# A minibinder against an ABM domain-containing protein

The target was a bacterial ABM domain-containing protein.

Target sequence: MADEKMGDEVTFGTYYVRQGAADEFEQVLPKSWATLHRLGFIAEDAPLLFRSVATPLRYIELTKWVPGVMGPAHEHPDLIPIWSRLASLVEPHIPAGVDRGLVFDEFVPVLLHADA

Starting binder sequence: SLTRKDAKKLLEIQYEKKDENGNVVYSFFIIPDPEKGVLRIAEVPDNVGEDDEVSNVEEFYLSSQ

The predicted pose of the binder on its target:
């Protein structure tokens, strides 16, 4: 049984939302989620969104993707304008190796002997 | 402070980032605290030993529906 093939692709999206933009960010981001779900790119109704206790404008978005769809999603005409709007609300991406800017790294789950 | 091995006992979810060669570079440990309504999220580089302190642990409110 190929566990990785059954495992979902997971991204941790770190956002540093611009000052004054948090309300709009929280209004726009669910439109991305609804679109992703409608297109079949995520299996659950919504990704998880975490807001830092200590750093109020820092958010982490945990997205569990259907395998193989992240590339197509980045080119999808319904998502591009939404993601462009989100990019305008956040601090820009910091290149790899600088850390902790806008980052969407891919991860795999670790099997911990827990099942449904 | 929390060591790597103690964090692994408390976590509910772990994710790994791998490099181009398949080597683990670091992990996210997600440790719920339902009493406080927060999650503790730790970014743990692979070179952190089992007895070493896990740094960069932050608390987050879950705000998604």
């Amino acid at each position: 049984m190929a566990d990785e093939k059954m495992g979902d692709e997971v991204t941790f999206g770190t956002y540093y939302v611009r000052q004054g933009a948090a309300d709009e960010f929280e209004q726009v981001l669910p439109k991305s989620w609804a679109t992703l779900h409608r297109l079949g790119f995520i299996a659950e109704d919504a990704p998880l969104l975490f807001r830092s206790v200590a750093t109020p404008l820092r958010y982490i978005e945990l997205t569990k993707w259907v395998p193989g769809v992240m590339g197509p999603a980045h080119e999808h005409p319904d998502l591009i304008p939404i993601w462009s709007r989100l990019a305008s609300l956040v601090e820009p991406h910091i290149p790899a190796g600088v850390d902790r800017g806008l980052v969407f790294d891919e991860f795999v789950p670790v099997l911990l002997h827990a099942d449904a | 402070s929390l060591t790597r091995k103690d964090a692994k006992k408390l976590l509910e979810i772990q994710y790994e980032k791998k490099d181009e060669n398949g080597n683990v570079v670091y992990s996210f440990f997600i440790i719920p605290d339902p009493e406080k309504g927060v999650l503790r999220i730790a970014e743990v580089p692979d070179n952190v030993g089992e007895d070493d302190e896990v740094s960069n642990v932050e608390e987050f409110y879950l705000s998604s529906q």

All structures here are predictions, and the verdicts on binding were computed from them rather than measured.

## The rim of the interface

The first design carried E12I/S64R and, set against the starting binder, was predicted to bind more weakly. Binder S64 had rested on target W33 and L49 and hydrogen-bonded to the L49 backbone, while binder E12 only grazed target L112. The variant could not be placed reliably on the target, so its contacts offered no explanation.

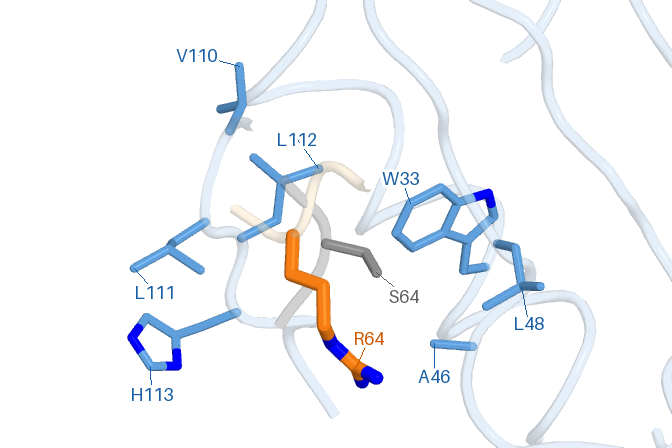
S64R near target W33, A46 and L48, with the old side chain in gray, the new one in orange and target residues in blue. Only one of the repeated predictions is pictured each time, with dashes for its possible hydrogen bonds; the text follows the consensus of the predictions, so the two can differ.

With the start still the baseline, Q14L/E43W lowered predicted affinity. Binder Q14 had paired backbone to backbone with target V110, and binder E43 had formed a salt bridge with target R100. Tryptophan cannot replace that charge pairing, but with the binding mode again uncertain, this remained a guess at the cause.

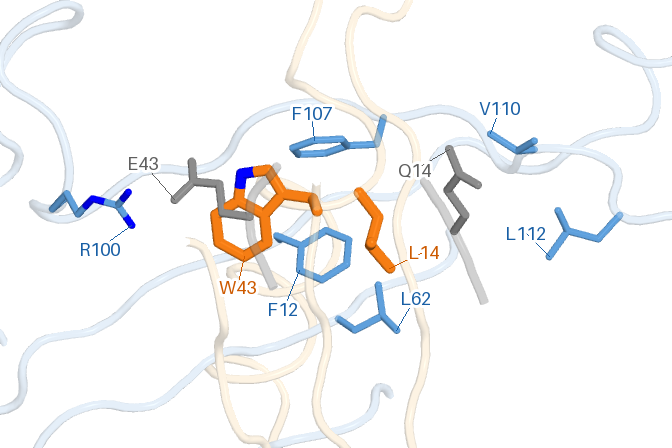
Q14L/E43W laid onto the earlier design's pose, with target R100, F107 and V110.

In the modelled complex, I13S/S63I bound far more favorably than the start and became the current lead. Binder I63 kept serine's backbone hydrogen bond to target L49 and added packing against target L49 and R51. Binder S13 merely brushed target L112, where isoleucine had made no lasting contact, and binder I30 slipped off target F12. Position 63 looked the likelier source of the gain, though neither mutation was tested alone.

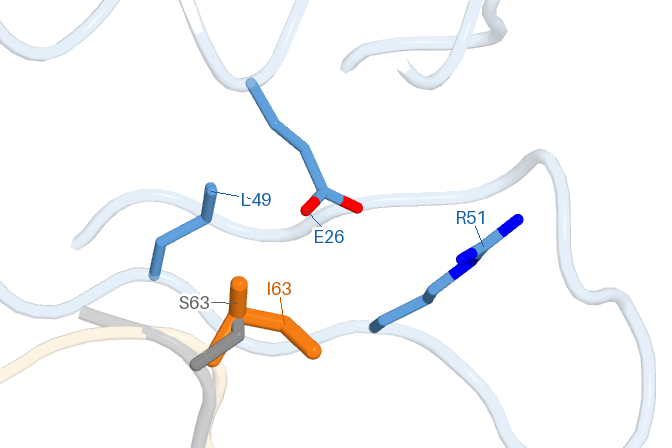
S63I with target E26, L49 and R51.

## Strand 1 and its neighbours

E16M/K18W, compared with the current lead, was expected to bind more weakly. Binder M16 preserved glutamate's backbone bond to target V108 and its contact with V110, and binder W18 reached target V108, which lysine had not steadily done. The contacts did not account for the drop, although exposing two greasy side chains in place of charged ones may have been costly.

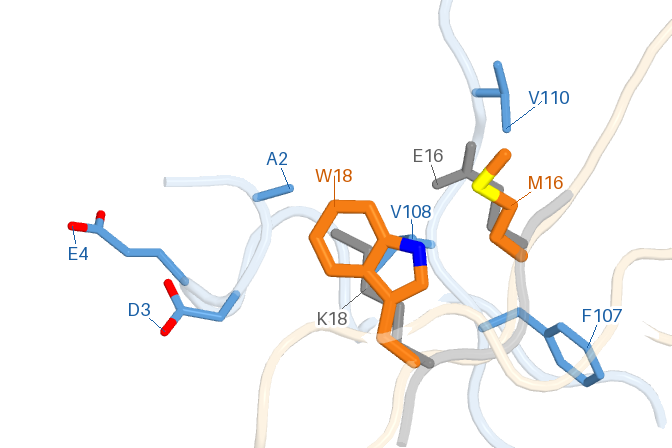
E16M/K18W with target F107, V108 and V110.

Taking the current lead as the baseline, Q14K/F28I left predicted affinity about level and was not kept. Binder K14 held target V110 as glutamine had, and binder I28 covered target F12 and F107 as phenylalanine had. Binder K17 lost its salt bridge to target D105 with no evident net penalty.

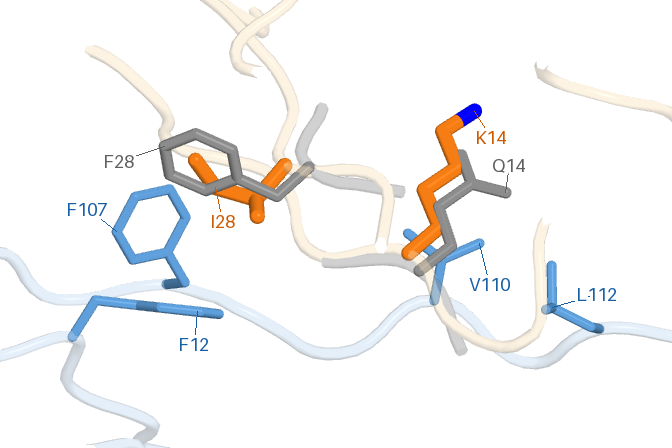
Q14K/F28I with target F12, F107 and V110.

Modelled with the target, E16Y/L62I bound less favorably than the current lead. Binder Y16 added packing on target V108, and binder S64 gained a backbone bond to target L49. However, binder L62 had sat against target L48 and F50, whereas isoleucine only skimmed L49 and F50. Leucine's shape probably suited that patch better, though the lost acid at binder position 16 could also have mattered.

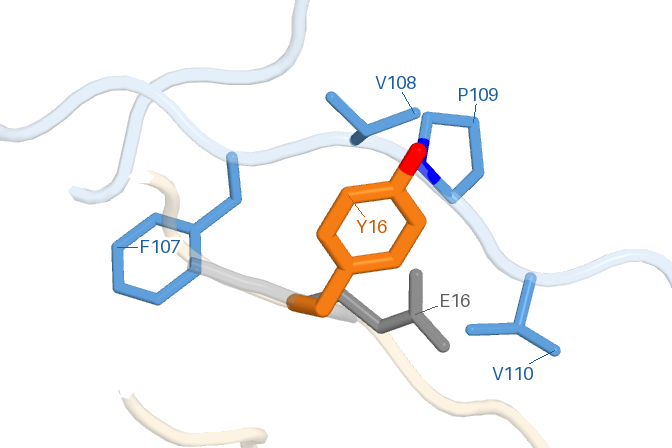
E16Y with target V108, P109 and V110.

Next came L11A/F28I, which was predicted to bind more tightly than the current lead and replaced it. Binder I28 again kept the contacts with target F12 and F107. Alanine at binder position 11 gave up most of leucine's contact with target L112, and binder Q14 now settled against that residue. Since F28I had brought no gain beside Q14K, trimming L11 may have helped strand 1 to seat.

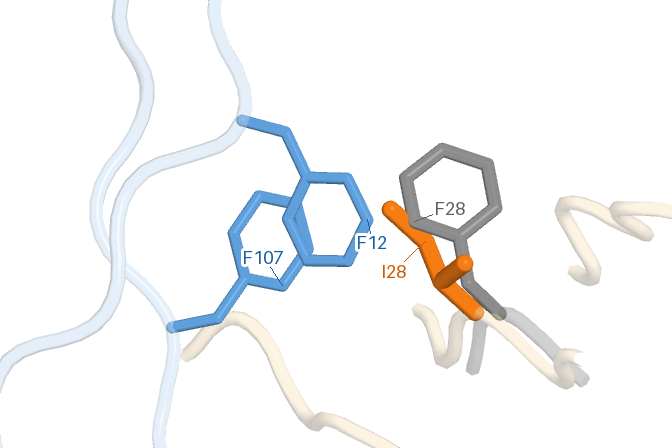
F28I with target F12 and F107.

Relative to that new lead, E16D/Y26K raised predicted affinity, and both mutations were carried forward. Binder Y26 had hydrogen-bonded to target D105 at the start but by now had no stable partner. Lysine formed a salt bridge with target D105 and lay against F107, a plausible fit for a positive charge on a long aliphatic stem. Binder D16 simply kept glutamate's contacts with target V108 and V110.

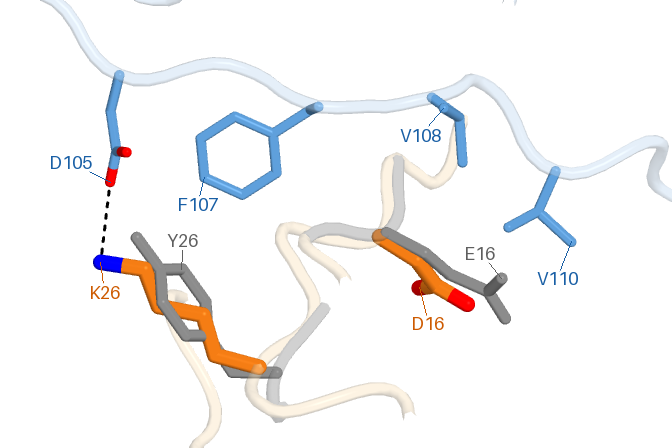
E16D/Y26K with target D105, F107, V108 and V110.

In the computed complex, D16W/K17V bound less favorably than the current lead. Binder W16 lost the backbone bond to target V108 and scarcely reached V110. Binder V17 gave up lysine's hold on target D105 and F107, and binder K26 let go of both as well. This stretch seemed to have loosened, and new contacts from binder S64 to target W33 and P47 did not compensate.

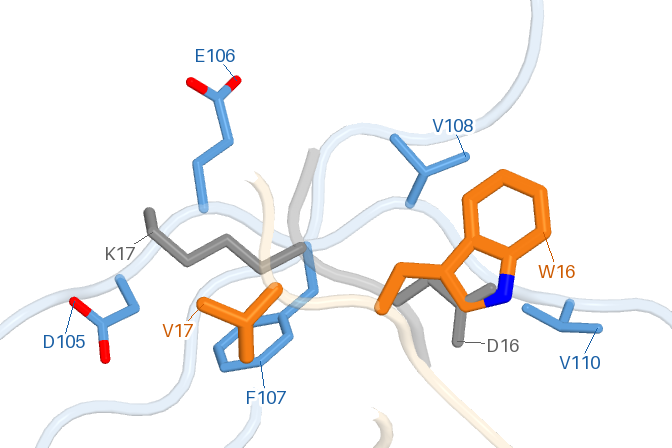
D16W/K17V with target D105, F107, V108 and V110.

Q14V/I41F and the current lead were predicted to bind about equally, so the lead stood. Binder V14 reproduced glutamine's contacts with target V110 and L112, including the backbone bond to V110. Binder F41 reached beyond target F50 to F12 and I60, but the broader hydrophobic contact brought no clear benefit.

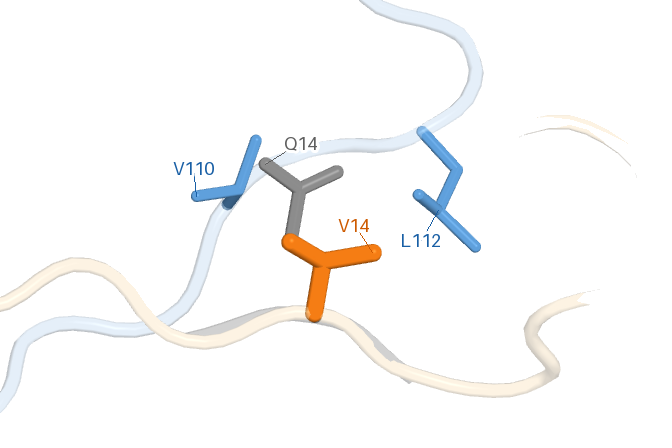
Q14V with target V110 and L112.

## The hydrophobic face of the target's sheet

With the current lead as the reference, Y15M/I63P lowered predicted affinity sharply. Binder Y15 had spread across target V10, F12, L62, F107 and P109, of which methionine retained only L62 and F107. Binder P63, lacking an amide hydrogen, lost the backbone bond to target L49 and traded isoleucine's packing for contact with target F50. Either change could have done substantial damage.

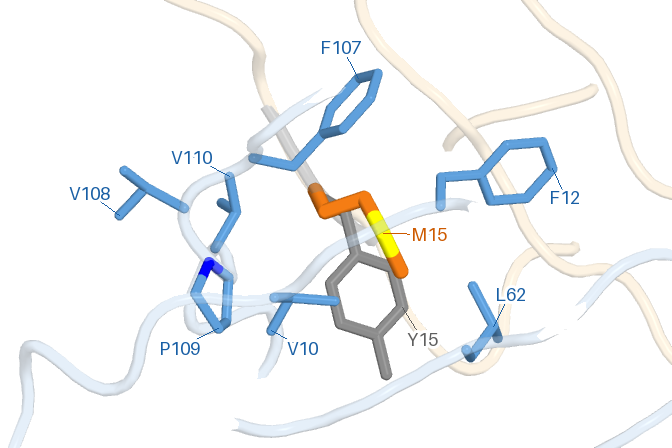
Y15M with target V10, F12, L62, F107 and P109.

When modelled on the target, Y15L/E59F bound far less favorably than the current lead. Binder F59 kept glutamate's backbone bond and packing with target V53. Binder L15 held most of tyrosine's partners but missed target F12, which binder I30 also released. Both replacements for Y15 had thus lost target F12, suggesting that the aromatic ring was needed to span this patch.

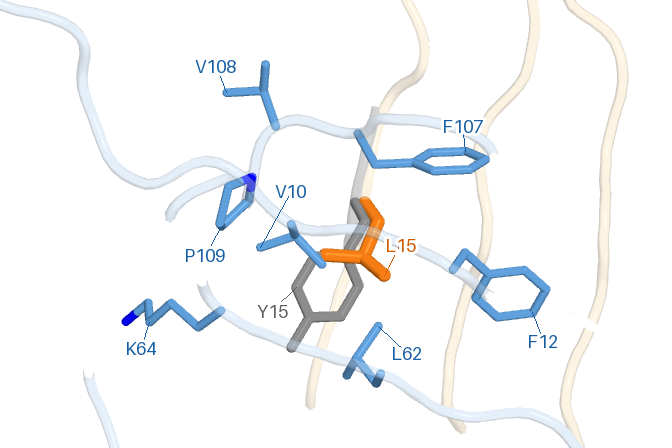
Y15L with target V10, F12, L62, F107 and P109.

## Strand 4 and the binder's tail

L62W/I63Q, set against the current lead, came out weaker in predicted binding. Binder W62 touched target F50 but lost L48, the same partner that isoleucine had lost there. Binder Q63 kept the backbone bond to target L49 and hydrogen-bonded to target E26, but no longer reached target Y59. The new polar bond apparently could not offset the other changes.

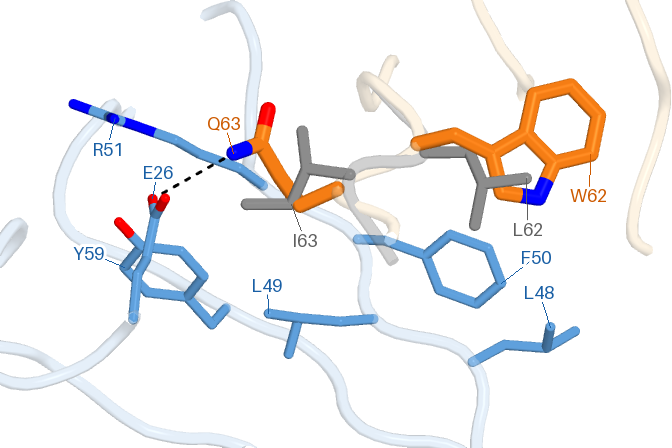
L62W/I63Q with target E26, L48, L49, F50 and Y59.

F60Y/S64V held predicted affinity near that of the current lead and was not adopted. Binder Y60 stayed in phenylalanine's place against target F50, R51, S52 and I60, adding a hydrogen bond to target R58. Binder V64 lost serine's bond to the backbone of target L49. The effects may have cancelled, or both may have been small.

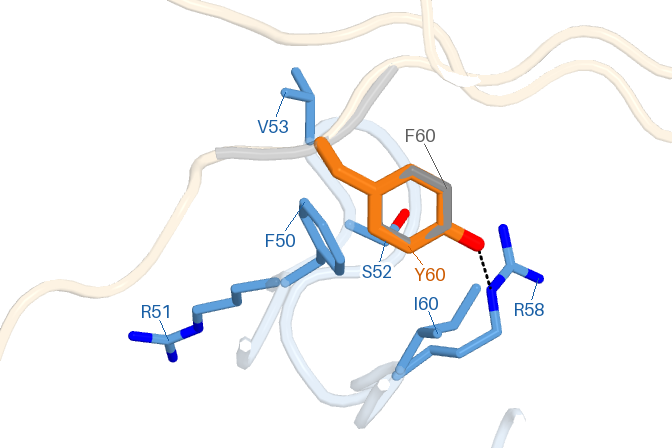
F60Y with target F50, S52, R58 and I60.

In the predicted complex, Y61S/I63F bound less favorably than the current lead. Binder S61 maintained the backbone pairing with target R51 and added another hydrogen bond there, but lost tyrosine's packing on target V53. Binder F63 still touched target E26 and L49 but not R51 or Y59. With the backbone bonds intact, poorer side-chain fit was the likely cause.

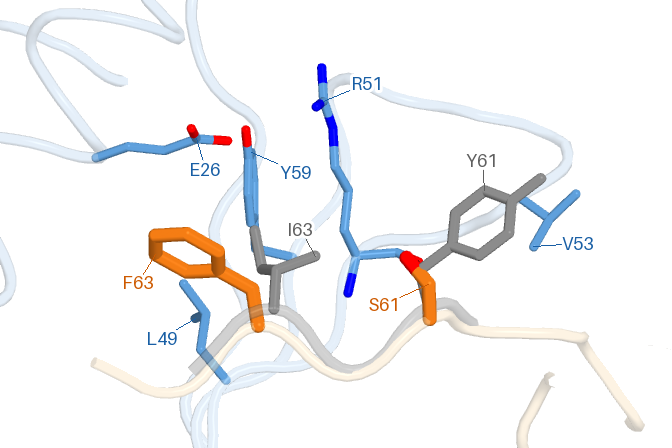
Y61S/I63F with target E26, L49, R51, V53 and Y59.

Between E58D/I63T and the current lead, predicted binding was about the same, and the lead was retained. Binder D58 preserved the salt bridge to target R58. Binder T63 lost isoleucine's packing but kept the backbone bond to target L49 and added a hydrogen bond to that backbone. The added bond may have compensated, or the β-branched shape common to threonine and isoleucine may matter more than the packing itself.

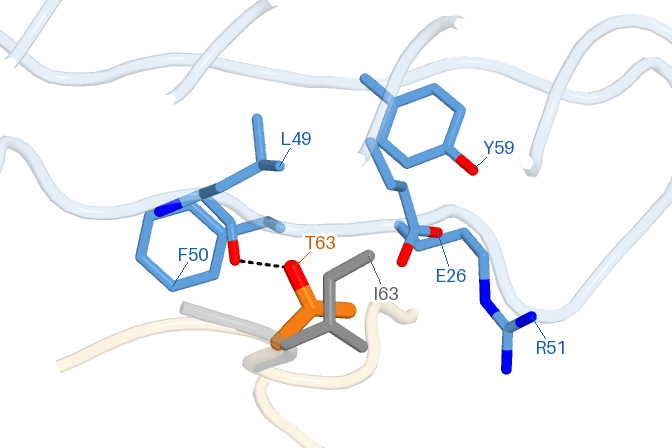
I63T with target E26, L49, R51 and Y59.

## Strands 3 and 1

Against the baseline of the current lead, K8I/I41W reduced computed affinity. Binder I8 lost lysine's faint contact with target L112. Binder W41 extended from target F50 to F12 and I60, as phenylalanine had, but this time binder I30 lost target F12. The larger ring may have crowded its neighbour, although K8I could not be ruled out.

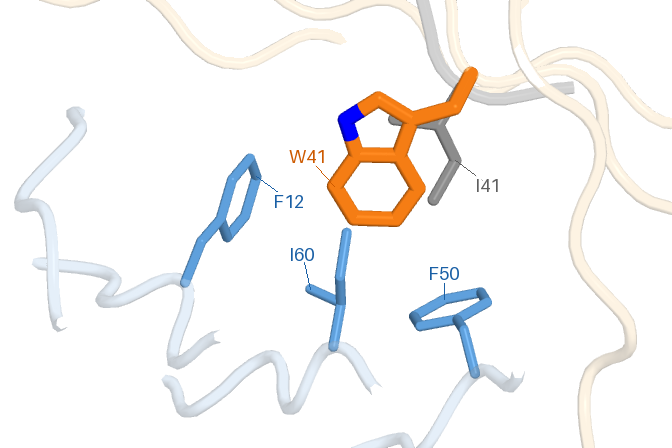
I41W with target F12, F50 and I60.

In the modelled complex, D16E/K18R bound about as favorably as the current lead and was set aside. Binder E16 kept the backbone bond to target V108 and added packing there, while binder R18 lost lysine's glancing contact with it. Either acid seemed acceptable at position 16, pointing to Y26K as the likelier source of the earlier gain.

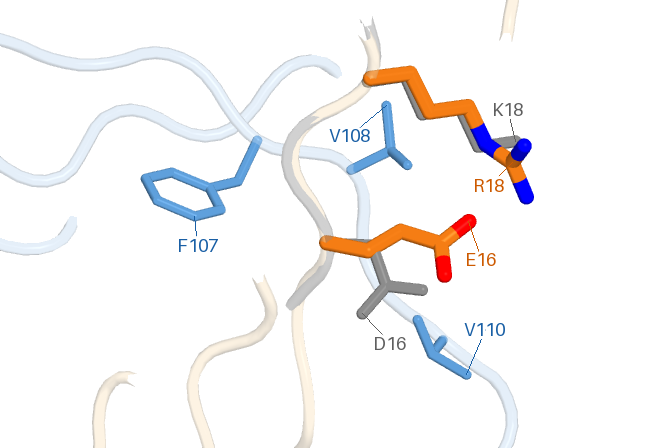
D16E/K18R with target F107, V108 and V110.

E12G/Q14K, compared with the current lead, was expected to bind about equally and was not taken forward. Binder G12, like glutamate, hardly met target L112, and binder K14 repeated glutamine's contacts with target V110 and L112. Position 14 again appeared tolerant, probably because its hydrogen bond came from the backbone.

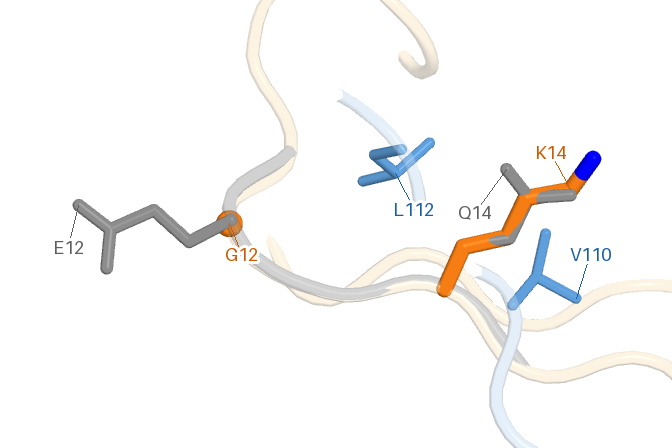
E12G/Q14K with target V110 and L112.

## The interface as a whole

The best design carried L11A/I13S/E16D/Y26K/F28I/S63I. It was predicted to bind far better than the start, with a confidently modelled interface.

Final binder sequence: SLTRKDAKKLAESQYDKKDENGNVVKSIFIIPDPEKGVLRIAEVPDNVGEDDEVSNVEEFYLISQ

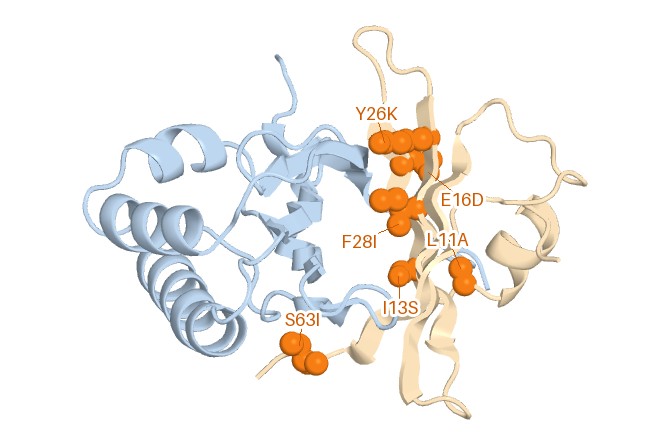
The whole final complex, with the target in pale blue, the binder in pale orange and the side chains that differ from the start as orange spheres.

The predictions favored a binder that pairs its backbone with two stretches of the target: binder positions 14 and 16 with target V110 and V108, and binder positions 59, 61 and 63 with target V53, R51 and L49. Between these, they favored hydrophobic cover for target F12, F50 and F107, supplied by binder Y15, an aromatic ring at 60, leucine at 62 and moderately sized nonpolar residues at 28, 30, 39 and 41.

Around that core, the better-ranked binders had a small residue at 11, an acid at 16, tyrosine at 61 and isoleucine or threonine at 63. Binder lysines at 17 and 26 complemented target D105, and a binder acid at 58 complemented target R58.

Because mutations came in pairs, the warnings are inferences. The predictions argued most strongly against aliphatic replacements for binder Y15 and proline at 63, and also against large hydrophobic residues at 16, tryptophan at 41, and changes at 62 that give up target L48.